Biochemist: Two sequences first. The target, a DUF3224 domain-containing protein from Alteromonadales: MEHQGSFSIQKWDEDVLTERGEGVKTTQAIIKQAYEGAMAGGSEVAFLMSYQSSAQAVFTGFESFVGAINGLRGSVTFQHSGRFDNGIASSEFVSIPASTTGELSGKHITGRFTSGEAGIARYEISVSS
The starting binder, a nanobody numbered sequentially along its chain: QVKLEESGGGSVQAGGSLRLSCAASGHTSGIYTMGWFRQVPGKEREGVARIKRAFGYTWYADSVRDRFTISQDNAKNTVYLQMNSLKLEDTAIYYCTLSSSPNIFDEDAFDVWGQGTQVTVSS

Predicted starting complex, target first:
């Protein structure tokens, strides 16, 4: 059973919601991602970003995934809690109960990712019932 | 206050390569996006490539896609433009620029500009 893979960012739209001094902003980001590995498919992410500077932020939000996880087809919504620090983003995420469909119904999924260079992130997941 | 130092321009034959560098110094905590624009004499300045500091998301003009690569070294506050397979139409003054907007498409927020560096491609 595969537990890891990568995703790449296909599109990133981001709007400023509030500004408080230099480099301190809150924003809404809408991001499209493509997955390979244990997860295969695509997702759309909505994050609220809280930048303390252009190099440091925390973020939270939801990811709507459609595709296959370990060959099981369906959809699921993940809730994220993450951070960005000097070019590296990381997040922990968990499936929202009752958001799974298809062959993913009844599955519980947790995971984490760390972004690297070139807009590619590596993730690890754990799937249980 | 931010200062930009550009380097790497010059003359090259068509099909060749050049790498531009732009180092930012000073107060950089409010800079979210970095990019390159170019201007051919007698024409309007056009965007070439942009990179979002967060997550490394990039954009390229159609005319340079797959030939040019923008990259960054956030520890050095430096952005690079690797230009491969250069064509005669790539001849221009290339300007490094910085933006205070996390929206890579907000052109009005590009308000810090380098002095420009000439790239000349000959046949």
């Amino acid at each position: 059973m595969e537990h890891q893979g990568s995703f790449s960012i296909q599109k990133w739209d981001e709007d400023v919601l509030t500004e408080r001094g230099e480099g301190v902003k809150t924003t809404q980001a809408i991001i499209k991602q493509a997955y390979e590995g244990a997860m295969a498919g695509g997702s759309e992410v909505a994050f609220l970003m809280s930048y303390q500077s252009s190099a440091q932020a925390v973020f939270t939000g939801f990811e709507s995934f459609v595709g296959a996880i370990n060959g099981l087809r369906g959809s699921v919504t993940f809730q994220h809690s993450g951070r960005f620090d000097n070019g590296i983003a990381s997040s922990e995420f968990v499936s929202i109960p009752a958001s799974t469909t298809g062959e993913l119904s009844g599955k519980h999924i947790t995971g984490r990712f760390t972004s690297g260079e070139a807009g590619i992130a590596r993730y690890e997941i754990s799937v249980s019932s | 206050q931010v200062k930009l130092e550009e380097s790497g321009g010059g003359s090259v034959q068509a099909g060749g390569s050049l790498r531009l560098s732009c180092a930012a110094s000073g107060h950089t905590s409010g800079i979210y996006t970095m990019g390159w624009f170019r201007q051919v004499p007698g024409k309007e300045r056009e965007g070439v490539a942009r990179i979002k500091r967060a997550f490394g998301y990039t954009w390229y003009a159609d005319s340079v896609r797959d030939r040019f690569t923008i990259s960054q070294d956030n520890a050095k506050n430096t952005v690079y433009l690797q230009m491969n397979s250069l064509k005669l139409e790539d001849t221009a003054i290339y300007y490094c620029t910085l933006s205070s907007s996390p929206n890579i498409f907000d052109e009005d927020a590009f308000d810090v500009w380098g002095q420009g560096t000439q790239v000349t491609v000959s046949s």
Where on the target does the nanobody sit?

Structural biologist: Mostly on strands, with a few loops. CDR1 lies along the target's Glu22, Gly23 and Ser54, where Tyr32 of the binder makes a side-chain hydrogen bond to the backbone of Gly23. CDR2 covers a greasy patch: the binder's Phe55 rests against the target's Ile9, Trp12, Phe59 and Ala89, and Tyr57 against Ile9, Lys11 and Trp12. Lys52 forms a salt bridge with the target's Glu14, and Pro102 in CDR3 touches Glu14, Val16 and Lys25. Structures and outcomes here are all computed, not measured, so experiments could tell a different story.

Biochemist: Start in CDR1. Would isoleucine 31 to tyrosine disrupt binding to the target?

Structural biologist: No, it is predicted to enhance binding, so this variant becomes the current lead. The listed contact is the same before and after: residue 31 uses its backbone to hydrogen-bond the target's Ser54. The contacts therefore don't explain the gain.

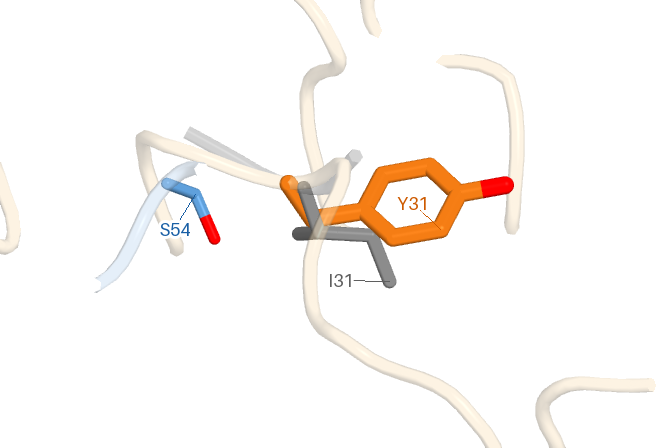
Isoleucine 31 to tyrosine beside the target's Ser54, with the old side chain in gray, the new one in orange and the target in blue. Only one of the repeated predictions is pictured each time, with dashes for its possible hydrogen bonds; the text follows the consensus of the predictions, so the two can differ.

Biochemist: Now two edits together, tyrosine 32 to tryptophan in CDR1 and tyrosine 57 to tryptophan in CDR2. A help, a hindrance, or neither for binding the target?

Structural biologist: A large hindrance, by the predictions, and the current lead stays. Tyr32 hydrogen-bonds the backbone of the target's Gly23 and packs around Lys25, Tyr51, Ser53 and Ser54, while Tyr57 covers Ile9, Lys11 and Trp12. The variant's placement is too uncertain to read new contacts. Tryptophan is bulkier and lacks tyrosine's hydroxyl, which may hurt at either site, but the pair can't be separated.

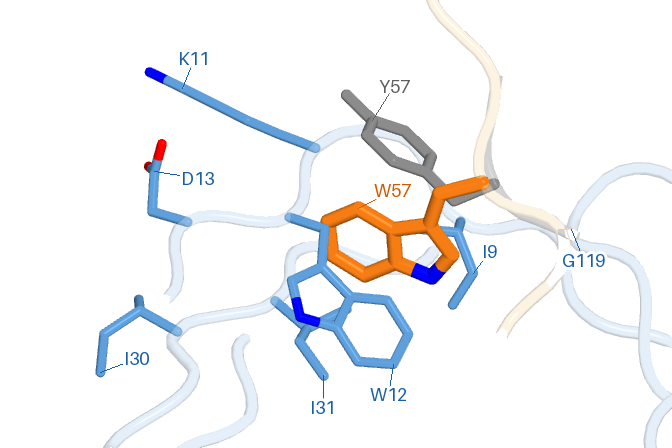
Tyrosine 57 to tryptophan, laid onto the earlier design's pose, near the target's Ile9, Lys11 and Trp12.

Biochemist: What happens to binding when the binder carries tyrosine 57 to phenylalanine along with asparagine 103 to valine in CDR3?

Structural biologist: Binding probably deteriorates badly, and the current lead is kept. Asn103 starts with a side-chain hydrogen bond to the backbone of the target's Glu14, and Tyr57 has the contacts I just described. Again the model gives no trustworthy placement. Both edits remove a polar group, a plausible reason for the loss, though not one we can assign to either.

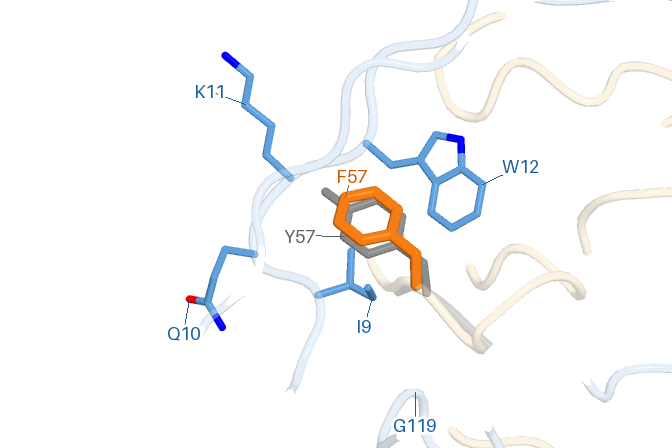
Tyrosine 57 to phenylalanine, near the target's Ile9, Lys11 and Trp12.

Biochemist: Would alanine 54 to methionine, in CDR2, disrupt binding?

Structural biologist: No, the prediction is that it enhances binding, and the variant becomes the current lead. Ala54 touches only the target's Phe84. Met54 reaches Trp12, Met49, Tyr51, Phe59 and Phe84. A longer nonpolar side chain probably suits this largely greasy, aromatic surface better.

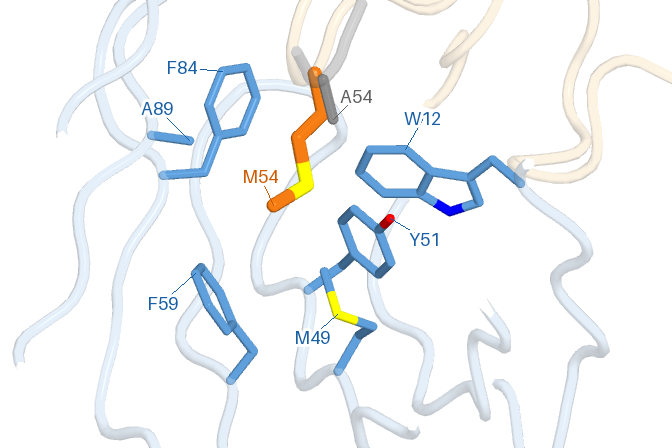
Alanine 54 to methionine, near the target's Trp12, Met49, Phe59 and Phe84.

Biochemist: Next, glycine 30 to serine in CDR1 with phenylalanine 105 to aspartate in CDR3. Help, hindrance, or neither?

Structural biologist: A help, as modelled, and both edits go forward in the new current lead. Gly30 makes only slight contact with the target's Glu22, Gly23 and Ser54; Ser30 gains a side-chain hydrogen bond to the backbone of Gly23. Phe105 has little contact with Trp12 and Asp13, and its replacement puts a negative charge near Asp13, which is normally unfavorable. The serine's new bond may account for the gain, but the edits aren't tested apart.

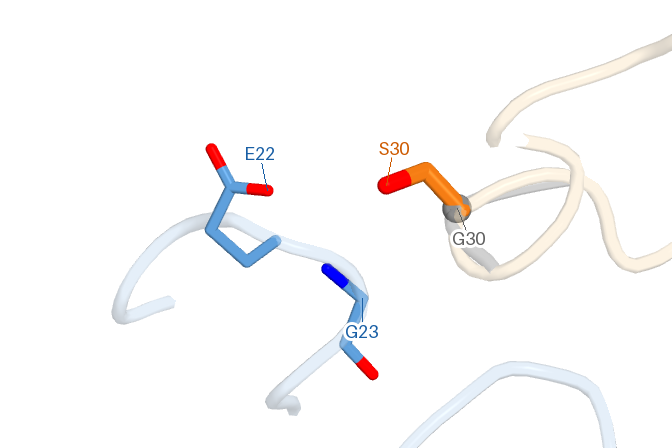
Glycine 30 to serine, near the target's Glu22 and Gly23.

Biochemist: What happens if the binder carries tyrosine 31 to serine and proline 102 to lysine?

Structural biologist: Binding probably deteriorates sharply, so the current lead stands. Before the edits, Tyr31 has its backbone bond to the target's Ser54, and Pro102 packs against Glu14, Val16, Lys25 and Tyr51. The variant has no dependable pose. Lysine would bring positive charge near the target's Lys25, a possible problem, but Glu14 is also close and the tyrosine is lost at the same time.

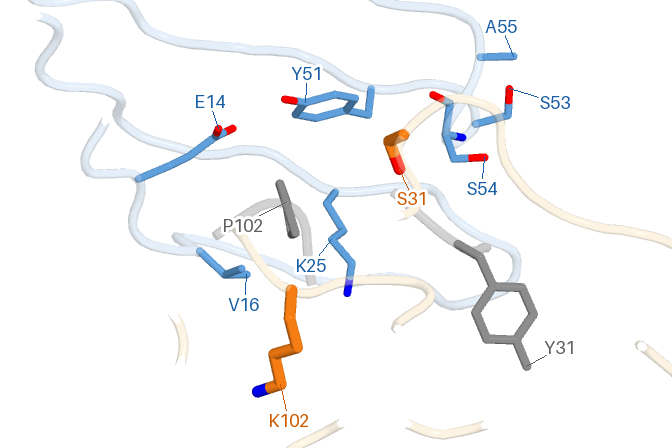
Proline 102 to lysine and tyrosine 31 to serine, laid onto the earlier design's pose, near the target's Glu14, Lys25 and Ser54.

Biochemist: Would threonine 28 to histidine, together with phenylalanine 55 to tryptophan, disrupt binding?

Structural biologist: Yes, severe disruption is predicted, and neither edit is kept. Trp55 holds on to Phe55's neighbors on the target, including Phe7, Trp12 and Phe113, and adds Gly119 and Ala121. However, the backbone hydrogen bonds from residues 55 and 56 to Gly119 disappear, as does the one from residue 28 to Ser54. The larger ring may be hard to accommodate without giving those up, though His28 could share the blame.

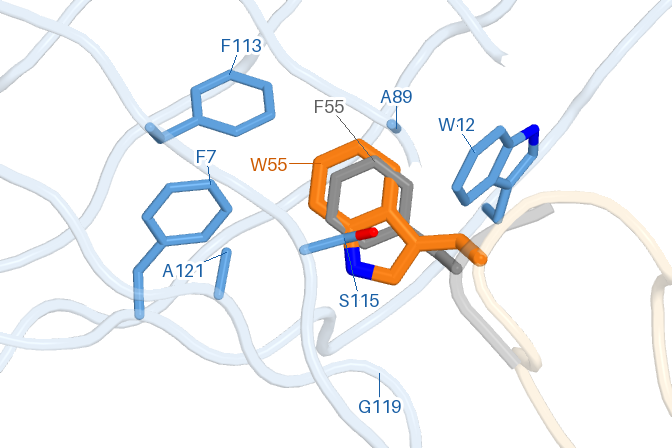
Phenylalanine 55 to tryptophan, near the target's Phe7, Trp12, Phe113 and Gly119.

Biochemist: Consider serine 30 to glycine with methionine 54 to alanine. Your verdict?

Structural biologist: A serious hindrance, according to the model, and the current lead is unchanged. Met54 packs on the target's Trp12, Met49, Phe59, Phe84 and Ala89; Ala54 retains only Trp12 and Phe84. Gly30 has no side chain to bond with Gly23's backbone. Losing nonpolar surface and a polar contact together is a reasonable explanation, without saying which costs more.

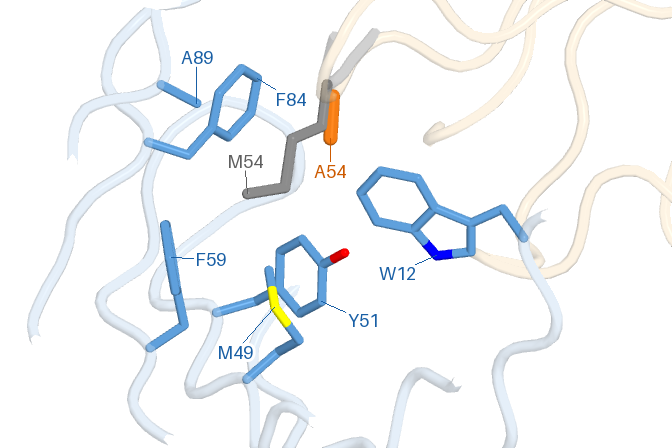
Methionine 54 to alanine, near the target's Trp12, Met49, Phe59 and Phe84.

Biochemist: What happens to binding with lysine 52 to isoleucine in CDR2 and asparagine 103 to aspartate in CDR3?

Structural biologist: It probably deteriorates by a wide margin, and the current lead remains. Ile52 still packs on the target's Trp12 but can't form Lys52's salt bridge with Glu14. Asp103 loses the side-chain bond to Glu14's backbone and sits near Asp15, another negative charge. Both edits look electrostatically unfavorable here, so the damage can't be divided between them.

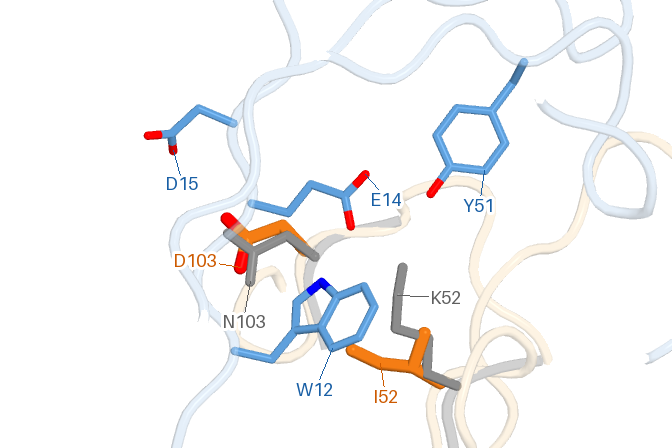
Lysine 52 to isoleucine and asparagine 103 to aspartate, near the target's Trp12, Glu14 and Asp15.

Biochemist: Would arginine 53 to proline plus phenylalanine 55 to leucine, both in CDR2, disrupt binding?

Structural biologist: Yes, heavily, if the predictions hold, and the current lead stays put. Arg53 hydrogen-bonds the target's Ser54 through its side chain; Pro53 can't, and only grazes Phe84 and Gly87. Leu55 keeps Ile9, Trp12 and Ala89 but loses Phe7, Phe113, Ser115 and the backbone bond to Gly119. A smaller, non-aromatic residue probably covers the patch less well, but the proline confuses the comparison.

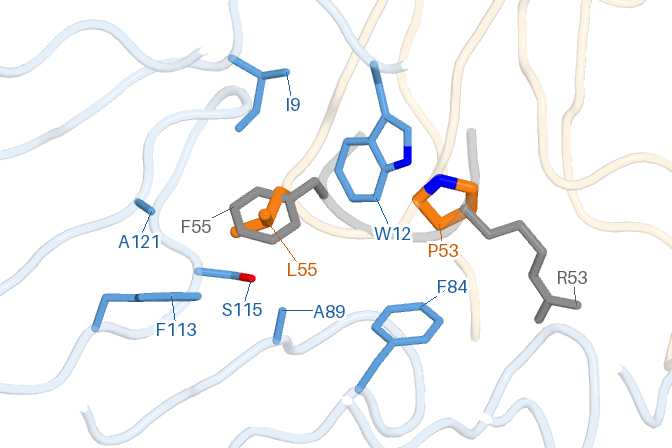
Phenylalanine 55 to leucine and arginine 53 to proline, near the target's Trp12, Phe84 and Phe113.

Biochemist: Serine 29 to glutamate in CDR1, with methionine 54 to alanine: help, hindrance, or neither?

Structural biologist: A large hindrance is expected, and the current lead holds. Glu29 preserves its backbone bonds to the target's Ser54 and even adds packing on Ser53. Ala54 keeps only Phe84 of Met54's five partners. The lost nonpolar contact is the likelier reason, although the glutamate's charge can't be excluded.

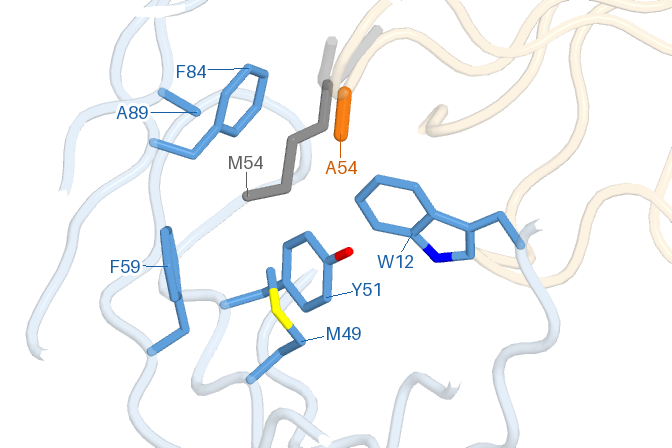
Methionine 54 to alanine, near the target's Trp12, Met49, Phe59 and Phe84.

Biochemist: And when the binder carries serine 30 to tryptophan with phenylalanine 55 to leucine?

Structural biologist: Binding probably deteriorates greatly, and the current lead is retained. At stake are Ser30's bond to the backbone of the target's Gly23 and Phe55's broad aromatic contacts. The model doesn't settle on a reliable pose, so what replaces them is unknown. Tryptophan's bulk where serine sat may be a problem, but the leucine could be one too.

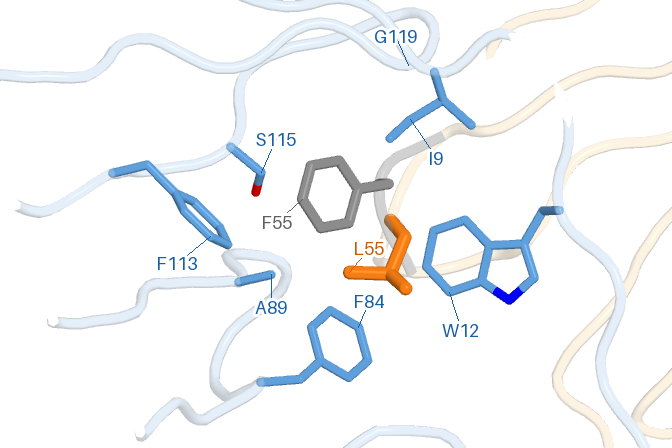
Phenylalanine 55 to leucine, laid onto the earlier design's pose, near the target's Trp12, Phe113 and Gly119.

Biochemist: Would threonine 33 to valine in CDR1, with glycine 56 to serine in CDR2, disrupt binding?

Structural biologist: No, binding is predicted to improve, and both edits pass into the new current lead. Residue 33 has no steady contact with the target before or after. Ser56 keeps the backbone bond to the target's Gly119 and adds packing on Glu117. That small polar side chain beside a charged residue may help, but the valine's contribution is unknown.

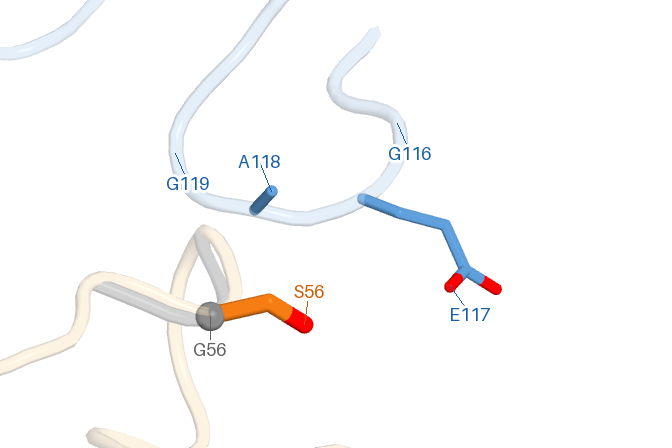
Glycine 56 to serine, near the target's Glu117 and Gly119.

Biochemist: Phenylalanine 55 to valine, on its own. What's your verdict?

Structural biologist: A major hindrance, the model suggests, so the current lead is not replaced. Val55 keeps the target's Trp12 and gains Phe84, but loses Phe7, Ile9, Ala89, Phe113, Ser115 and the backbone bond to Gly119. Nearby, Met54 also loses Trp12 and Phe59. With a single edit, the loss belongs to this position: valine is probably too small, and not aromatic, for this patch.

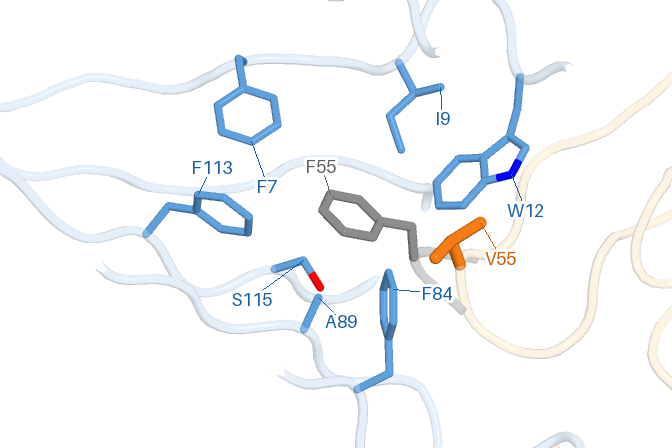
Phenylalanine 55 to valine, near the target's Phe7, Trp12, Phe84 and Phe113.

Biochemist: What happens with serine 29 to histidine in CDR1 and isoleucine 104 to tyrosine in CDR3?

Structural biologist: Binding probably deteriorates, plainly but not drastically, and the current lead stays. His29 keeps its backbone bonds to the target's Ser54 and adds Ser53, while Tyr104 gains Trp12. Against that, Lys52 loses a hydrogen bond to Tyr51, Arg53 its packing on Ser54, and Met54 its contact with Ala89. Those losses may outweigh the gains, but the contacts don't say which edit causes them.

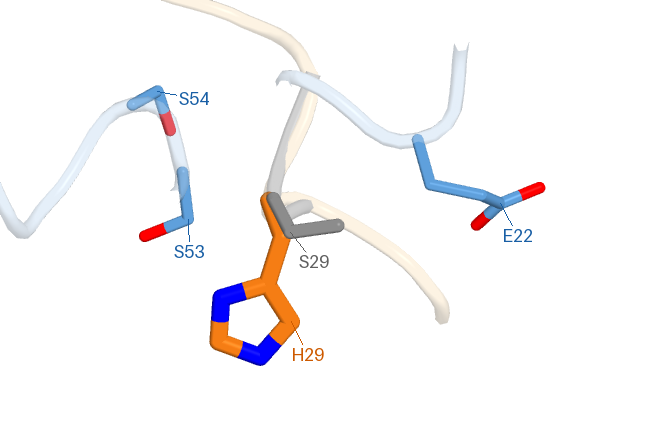
Serine 29 to histidine, near the target's Glu22, Ser53 and Ser54.

Biochemist: Would proline 102 to aspartate, alone, disrupt binding?

Structural biologist: Yes, a plain loss is predicted, and the current lead remains. Asp102 forms a salt bridge with the target's Lys25, but it also sits close to the negative Glu14 and gives up Pro102's contacts with Val16 and Tyr51. Repulsion and lost nonpolar packing probably outweigh the new salt bridge.

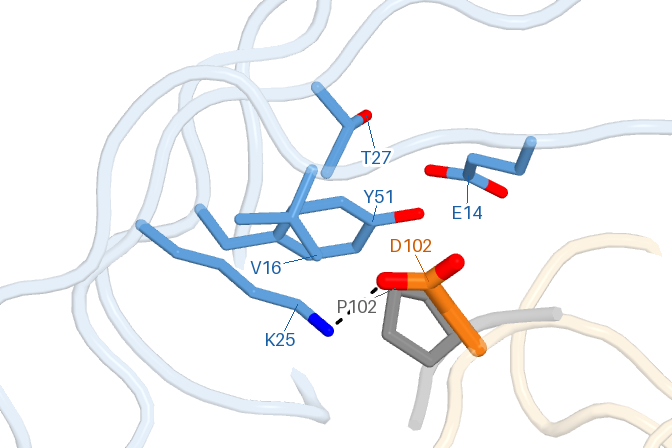
Proline 102 to aspartate, near the target's Glu14, Val16, Lys25 and Tyr51.

Biochemist: So which design comes out best?

Structural biologist: The one carrying Tyr31, Met54, Ser30, Asp105, Val33 and Ser56, predicted to be far better than the start: QVKLEESGGGSVQAGGSLRLSCAASGHTSSYYVMGWFRQVPGKEREGVARIKRMFSYTWYADSVRDRFTISQDNAKNTVYLQMNSLKLEDTAIYYCTLSSSPNIDDEDAFDVWGQGTQVTVSS

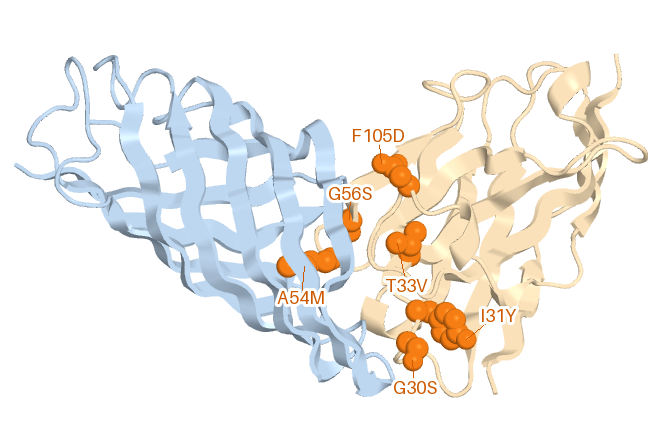
The whole final complex, target in pale blue and binder in pale orange, with side chains that differ from the start shown as orange spheres.

Biochemist: What does this target want from a binder?

Structural biologist: The predictions favor a large nonpolar core in CDR2. Phe55 is the clearest case: valine alone fails there, and tryptophan and leucine fare badly in pairs. Met54 helps on its own, and both pairs that return it to alanine do much worse. Keep tyrosine at 57 and 32, with some doubt, since their replacements were always paired.

Biochemist: And the polar and charged positions?

Structural biologist: Lys52 suits the target's Glu14, and Asn103 suits that residue's backbone, though neither is tested alone. At 30, a small serine that can bond to Gly23 looks better than glycine or tryptophan, again only in pairs. Ser56 looks favorable beside Glu117, with the same caution. Tyr31 helps by itself, for reasons the contacts don't show.

Biochemist: What should a designer avoid?

Structural biologist: Shrinking residues 54 or 55, and placing negative charge at 102, where proline is favored. Aspartate at 103, near the target's Asp15, also looks risky. Yet Asp105 near Asp13 came in with a predicted gain, so like charge is a warning here, not a fixed rule.